# Side-chain substitutions in a nanobody designed against profilin

The starting design is a 117-residue nanobody (VHH) modelled against profilin, an actin-binding protein, from Elasmobranchii.

Target sequence: MLDWKEYIASVLQDSAIADIAIVGCTPKNKKIWACRSDGVLGQITSQEVEVIIDKDRKSILQNGITIGGKKYSIIRDNMLLEKNPSMDIRTLGDEGKSICIGRLSKALMFLMGQKGVHGGVVNKKLHDLVDSLNRNGNI

Starting design: EVQLVESGGGLVQPGGSLRLSCAASGGTASTDNSGWFRQAPGKEREFVAAILEVLGSSAYADSVKGRFTISADNSKNTAYLQMNSLKPEDTAVYYCAKIAIFKINDWGQGTLVTVSS

This is the structural model for those sequences.
Amino acid sequence: MLDWKEYIASVLQDSAIADIAIVGCTPKNKKIWACRSDGVLGQITSQEVEVIIDKDRKSILQNGITIGGKKYSIIRDNMLLEKNPSMDIRTLGDEGKSICIGRLSKALMFLMGQKGVHGGVVNKKLHDLVDSLNRNGNI
Amino acid sequence: EVQLVESGGGLVQPGGSLRLSCAASGGTASTDNSGWFRQAPGKEREFVAAILEVLGSSAYADSVKGRFTISADNSKNTAYLQMNSLKPEDTAVYYCAKIAIFKINDWGQGTLVTVSS
């Protein structure tokens, strides 16, 4: 994807954002489309994507999810909503970093805030980014 | 269907400046997620700069950082590339396009920038 590298480079200029990844979420493509080369979100696997998009939400609400094998607790799960699907998760332990996961038509957007940035801020930025992409017909 | 028209190219001496324009029209015309790319003779098209207005952020290729500035005027649906301290290696046809799309169908004819003594 030619444009996604440049897109995430622009997103990463926001001082509140620590990391971003765009990851395919269709049956034929669960590969990373773009990520930061040294970022945590670039370690997500296709199996982890399958868990995130699974229609059965019970297990992840009880056990959390993993990204690159690291565990995150679920703060709010709206991934199956028809309108504005997203999921808010947070690191375990002292790190205190929030992640919002949003759904595009063929991919997930993972947005991680810097330490100390409230999860609500990350959620709003994620939705603003998704809304902008939808207005441009990119999904 | 959005249409993008580049303008502002020309011949300039090394060290000079030019300002390119990218006017968007049709469809849901906007400057959101706009970028500039360039292609020198015999070379692949390469990224120059992008603007992401929803976050107020911009990104640049290393070769142009500090010399080029991308901006947008939403009232005119136009993005701009201010090119300062131009060098002969900046000689290329410059194209603007929307970024983060599945199809790159919005390439215009481009605008030629020649940096020569």

Numbering is sequential along each chain and follows no antibody scheme. Every structure and reported effect comes from a computational model of the interface, not from measurement.

The binder lies across the target's N-terminal and C-terminal helices. Its CDR2 covers target Y7, S10, V11 and L129, while CDR3 reaches M1, L2, W4 and the C-terminal tail. Binder D32 forms a salt bridge with target R135, and binder K98 hydrogen-bonds to target N136. Each variant is compared with its parent, the best design so far.

## 1. N33→L

With N33→L, the binder is predicted to bind less readily. In CDR1, N33 only grazes target Y7, S132, L133, N136 and N138. The leucine variant has no reliable pose, so its contacts cannot explain the decline. The parent is retained.

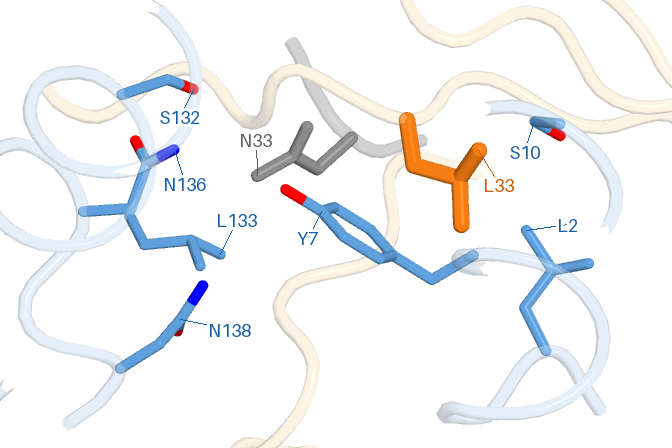
N33→L near target Y7, L133 and N136, with the old side chain gray, the new one orange and target residues blue. Here and below, any dashes link polar atoms that lie close in one sampled model; some don't hold up in repeat predictions, and the text doesn't count them.

## 2. S57→E and I104→V

In silico, S57→E with I104→V should lower affinity sharply. In the parent, S57 of CDR2 hydrogen-bonds to the target S10 backbone, and I104 of CDR3 rests on target L2. The variant cannot be placed with confidence. Glutamate may fit the short hydrogen bond poorly, or valine may fall short of L2. Neither is kept.

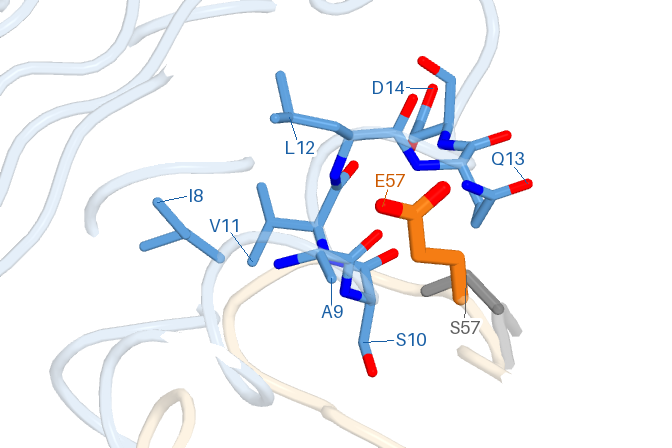
S57→E, overlaid on the parent's pose, near target S10, Q13 and D14.

## 3. A50→Y and K98→Y

Introduced together, A50→Y and K98→Y severely impair predicted binding. A50 of CDR2 lies at the edge of contact with target S10, and K98 of CDR3 hydrogen-bonds to target N136. No dependable pose emerges. Crowding by either ring, or loss of the lysine's bond, could be responsible. The parent stands.

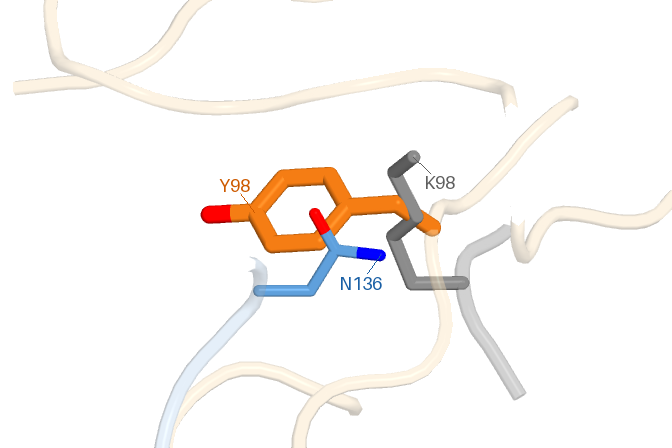
K98→Y beside target N136.

## 4. L52→W and F102→Y

Modelled binding, given L52→W and F102→Y, drops steeply. L52 of CDR2 sits against target Y7, S10, V11 and L129, and F102 of CDR3 against target M1, W33 and I139. The variant's placement is uncertain. These largely nonpolar sites may not accept a bulkier ring or an added hydroxyl, respectively. Both substitutions are discarded.

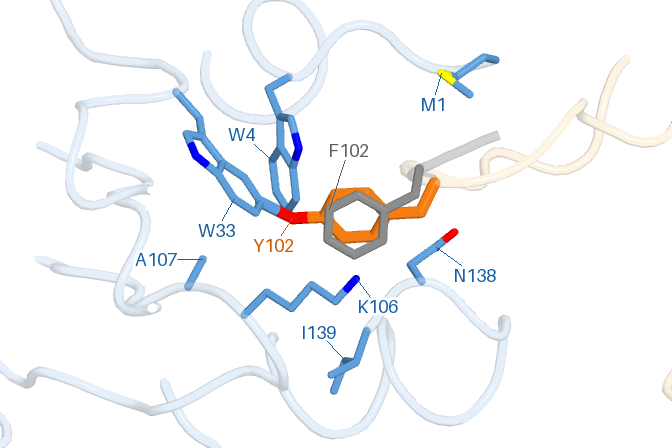
F102→Y near target M1, W33 and I139.

## 5. A100→F

For A100→F, the prediction is much weaker binding than the parent's. A100 of CDR3 nestles against target W4 and Y7, and its backbone hydrogen-bonds to target N138. With phenylalanine the model finds no convincing pose, which suggests too little room for a ring. Alanine stays.

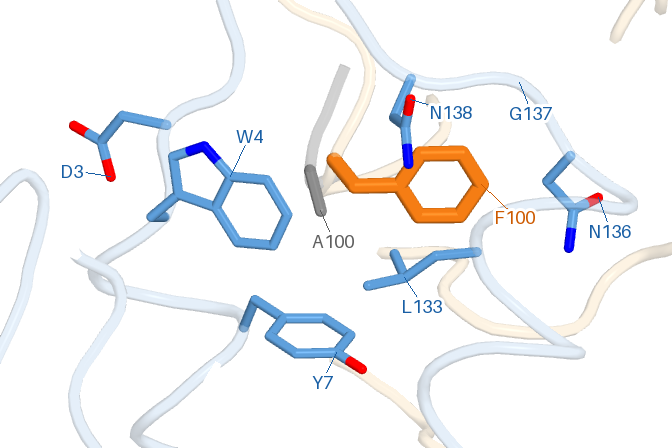
A100→F near target W4, Y7 and N138.

## 6. D32→S

Carrying D32→S, the binder is expected to bind far less readily. Serine is short and neutral, so it cannot reproduce the salt bridge from this CDR1 aspartate to target R135. That loss may explain why the variant lacks a well-defined pose. Aspartate is retained.

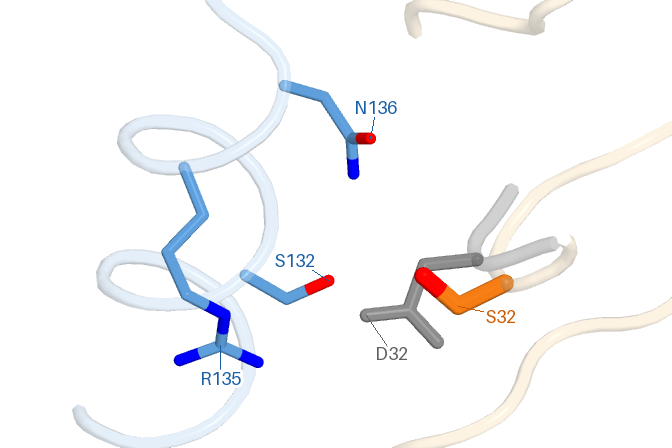
D32→S, overlaid on the parent's pose, near target S132, R135 and N136.

## 7. N33→L and I99→K

In the model, N33→L with I99→K should raise affinity. L33 replaces the asparagine's glancing contacts with packing against target L2, E6 and Y7. In CDR3, I99 lay against target Y7, whereas K99 runs along target L2 and hydrogen-bonds to its backbone.

Binder D32 also gains contacts with target L133 and N136, including a hydrogen bond to the latter. Binder L52 and A59 leave target S10, and binder A100 leaves target W4. Because N33→L alone was unfavorable, the gain appears to require K99, although lysine is not tested alone. This variant becomes the parent.

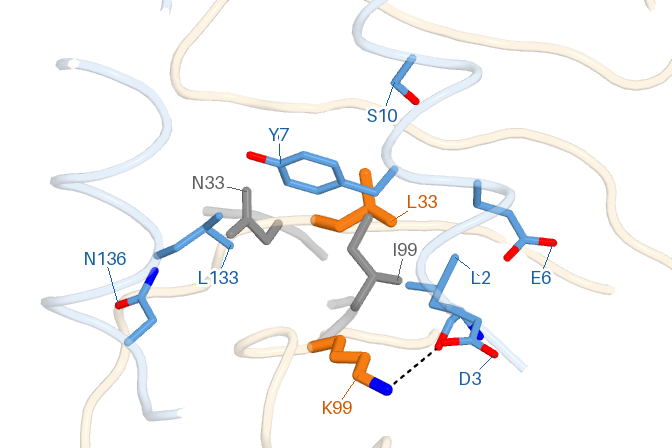
N33→L and I99→K near target L2, E6 and Y7.

## 8. L33→N and K99→M

Placed in the new parent, L33→N and K99→M greatly impair computed binding. Of the leucine's partners, N33 keeps only target Y7. M99 contacts target E6 instead of L2, and its side chain cannot donate lysine's hydrogen bond. The pose shifts: binder L52 and A59 return to target S10, while binder D32 loses target L133 and N136. The L33/K99 pair thus seems to support the parent's arrangement, and it stays.

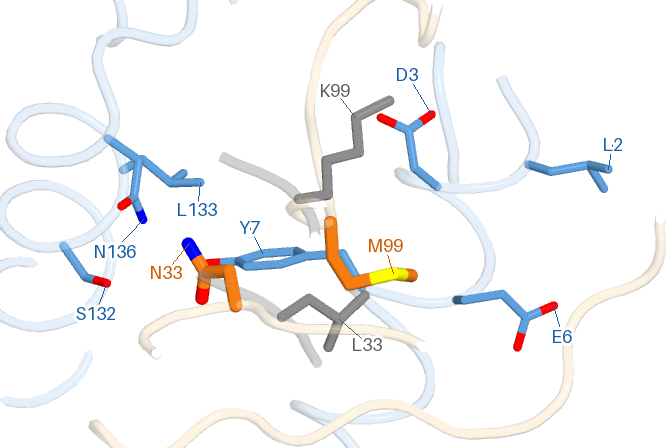
L33→N and K99→M near target L2, E6 and Y7.

## 9. V54→S and L55→N

Predicted binding, given V54→S and L55→N, falls heavily. In CDR2, V54 lies against target D128, L129 and S132, and L55 against target V11, K125 and L129. The variant has no trustworthy pose, plausibly because polar side chains cover V11 and L129 poorly. Neither substitution is carried forward.

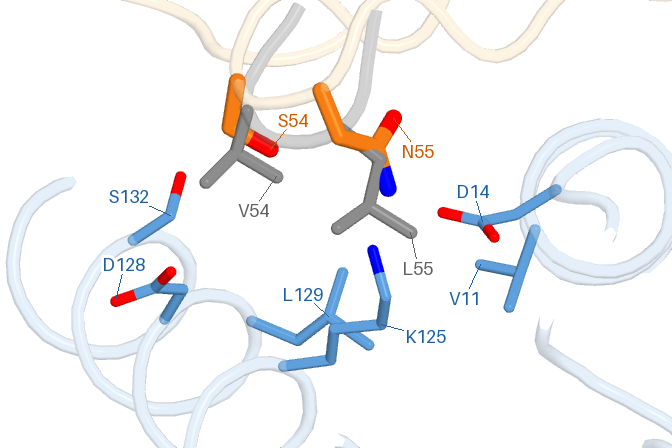
V54→S and L55→N, overlaid on the parent's pose, near target V11, D128 and L129.

## 10. S57→F and F102→Y

For S57→F with F102→Y, the model indicates much weaker binding. Binder S57 bonds to the target S10 backbone and touches Q13, while binder F102 now lies against target W4, N138 and I139. The variant's pose is unresolved. Phenylalanine at 57 forfeits a hydroxyl and tyrosine at 102 adds one, but their effects cannot be separated. The parent is retained.

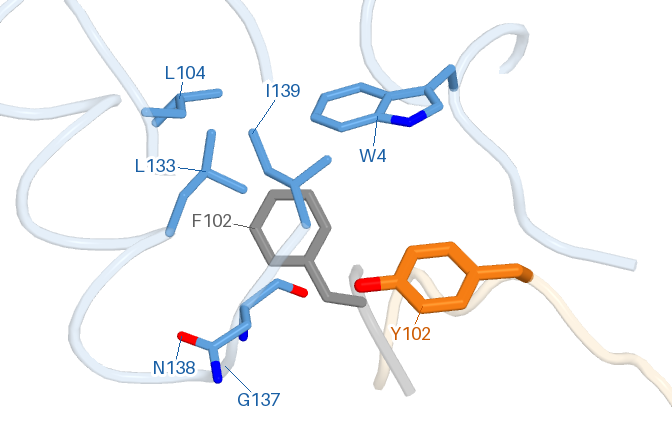
F102→Y, overlaid on the parent's pose, near target W4, N138 and I139.

## 11. K103→Y

With K103→Y, the binder is predicted to bind about as before. K103 of CDR3 only brushes target N136, and tyrosine makes no persistent contact, so this parent appears to depend little on the position. Lysine stays.

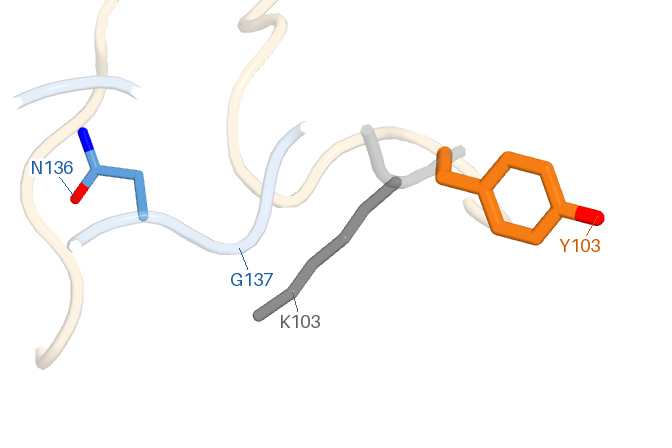
K103→Y near target N136 and G137.

## 12. A59→M and I101→W

In silico, A59→M with I101→W should leave affinity essentially unaltered. In CDR2, methionine extends the alanine's contact with target A9 to S10 and Q13. In CDR3, tryptophan gives up the isoleucine's packing on target W4 and Y7, and its backbone hydrogen-bonds to target N138. Binder L52 regains target S10, and binder K99 reaches target D3. Gains and losses may cancel, and the parent stands.

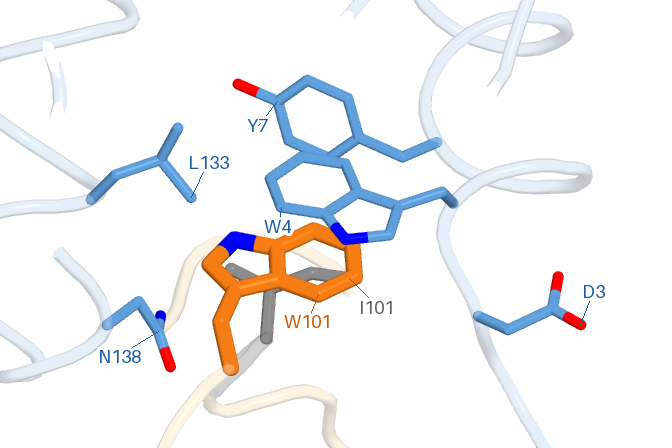
I101→W near target W4, Y7 and N138.

## 13. S30→N

Introduced into CDR1, S30→N boosts predicted binding. S30 hydrogen-bonds to target N136, whereas N30 hardly reaches it, so direct contact does not explain the gain. Instead, the binder T31 backbone bonds to N136, binder D32 meets target Y7, and binder K103 meets target G137. Binder D32 loses a hydrogen bond to target S132, and binder L55 leaves target K125. The benefit may come from the loops resettling. This variant becomes the parent.

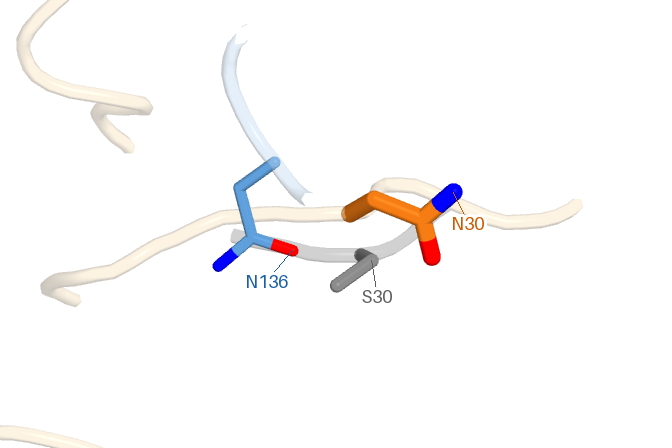
S30→N beside target N136.

## 14. A100→N and K103→Q

Computed binding, given A100→N and K103→Q, drops sharply. Binder N100 keeps the alanine's contact with target N136 and adds a hydrogen bond to its backbone, but Q103 loses the lysine's hold on target G137. Binder K99 and N105 gain contacts with target L2. In CDR1, however, T31 loses its bond to target N136 and D32 leaves target Y7, which may outweigh the additions. Neither substitution is kept.

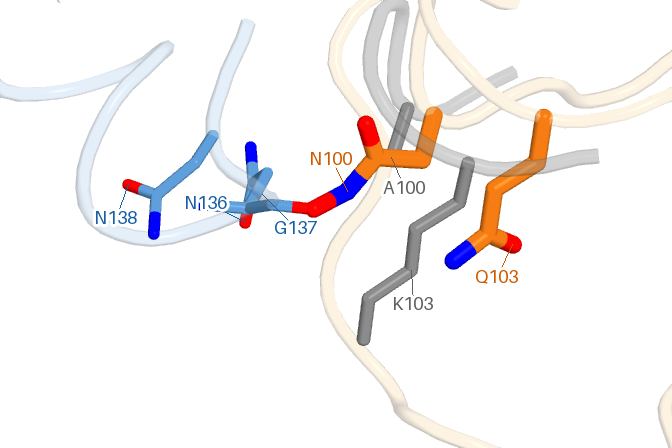
A100→N and K103→Q near target N136, G137 and N138.

## 15. K103→Q

For K103→Q alone, predicted binding is far weaker than the parent's. Glutamine scarcely contacts target G137, and the bond from binder T31 to target N136 again disappears. Binder D32 and L55 recover target S132 and K125, respectively, evidently without compensating. This substitution could therefore account for the preceding decline by itself. Since tyrosine was tolerated earlier, lysine may matter only once it rests on G137. The parent is retained.

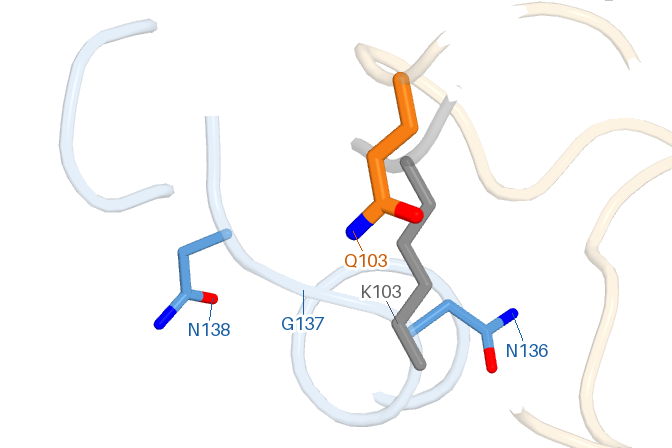
K103→Q near target N136, G137 and N138.

## The final design

The best design is variant 13, carrying S30→N, N33→L and I99→K. Its modelled interface is confident, and its predicted binding far exceeds that of the starting design.

Final sequence: EVQLVESGGGLVQPGGSLRLSCAASGGTANTDLSGWFRQAPGKEREFVAAILEVLGSSAYADSVKGRFTISADNSKNTAYLQMNSLKPEDTAVYYCAKKAIFKINDWGQGTLVTVSS

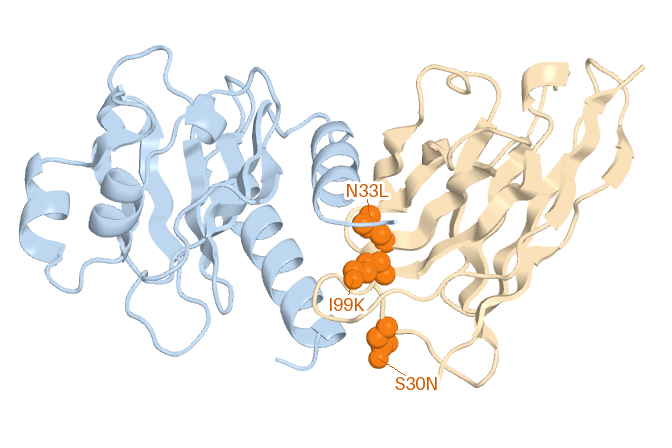
The final complex, with the target pale blue, the binder pale orange and side chains that differ from the start as orange spheres.

## What the predictions favor

At the target's N-terminus, the predictions favor binder L33 and K99 together, both packing on target L2. Nonpolar binder L52, V54 and L55 cover the helical surface around target Y7, V11, L129 and S132. Binder I101 and F102 pack on target W4 and L133, with F102 also reaching I139.

Target N136 is the main polar anchor, hydrogen-bonded by binder D32 and the T31 backbone. This arrangement is favored with asparagine at binder position 30 and lysine at 103. At position 57, a small serine bonds to the target S10 backbone.

The predictions disfavor D32→S, A100→F and N33→L in the starting design, and K103→Q in the final one. Polar replacements at binder 54 and 55, larger residues at 57, tyrosine at 50, 98 or 102, and tryptophan at 52 also warrant caution, although each was tested only as part of a pair.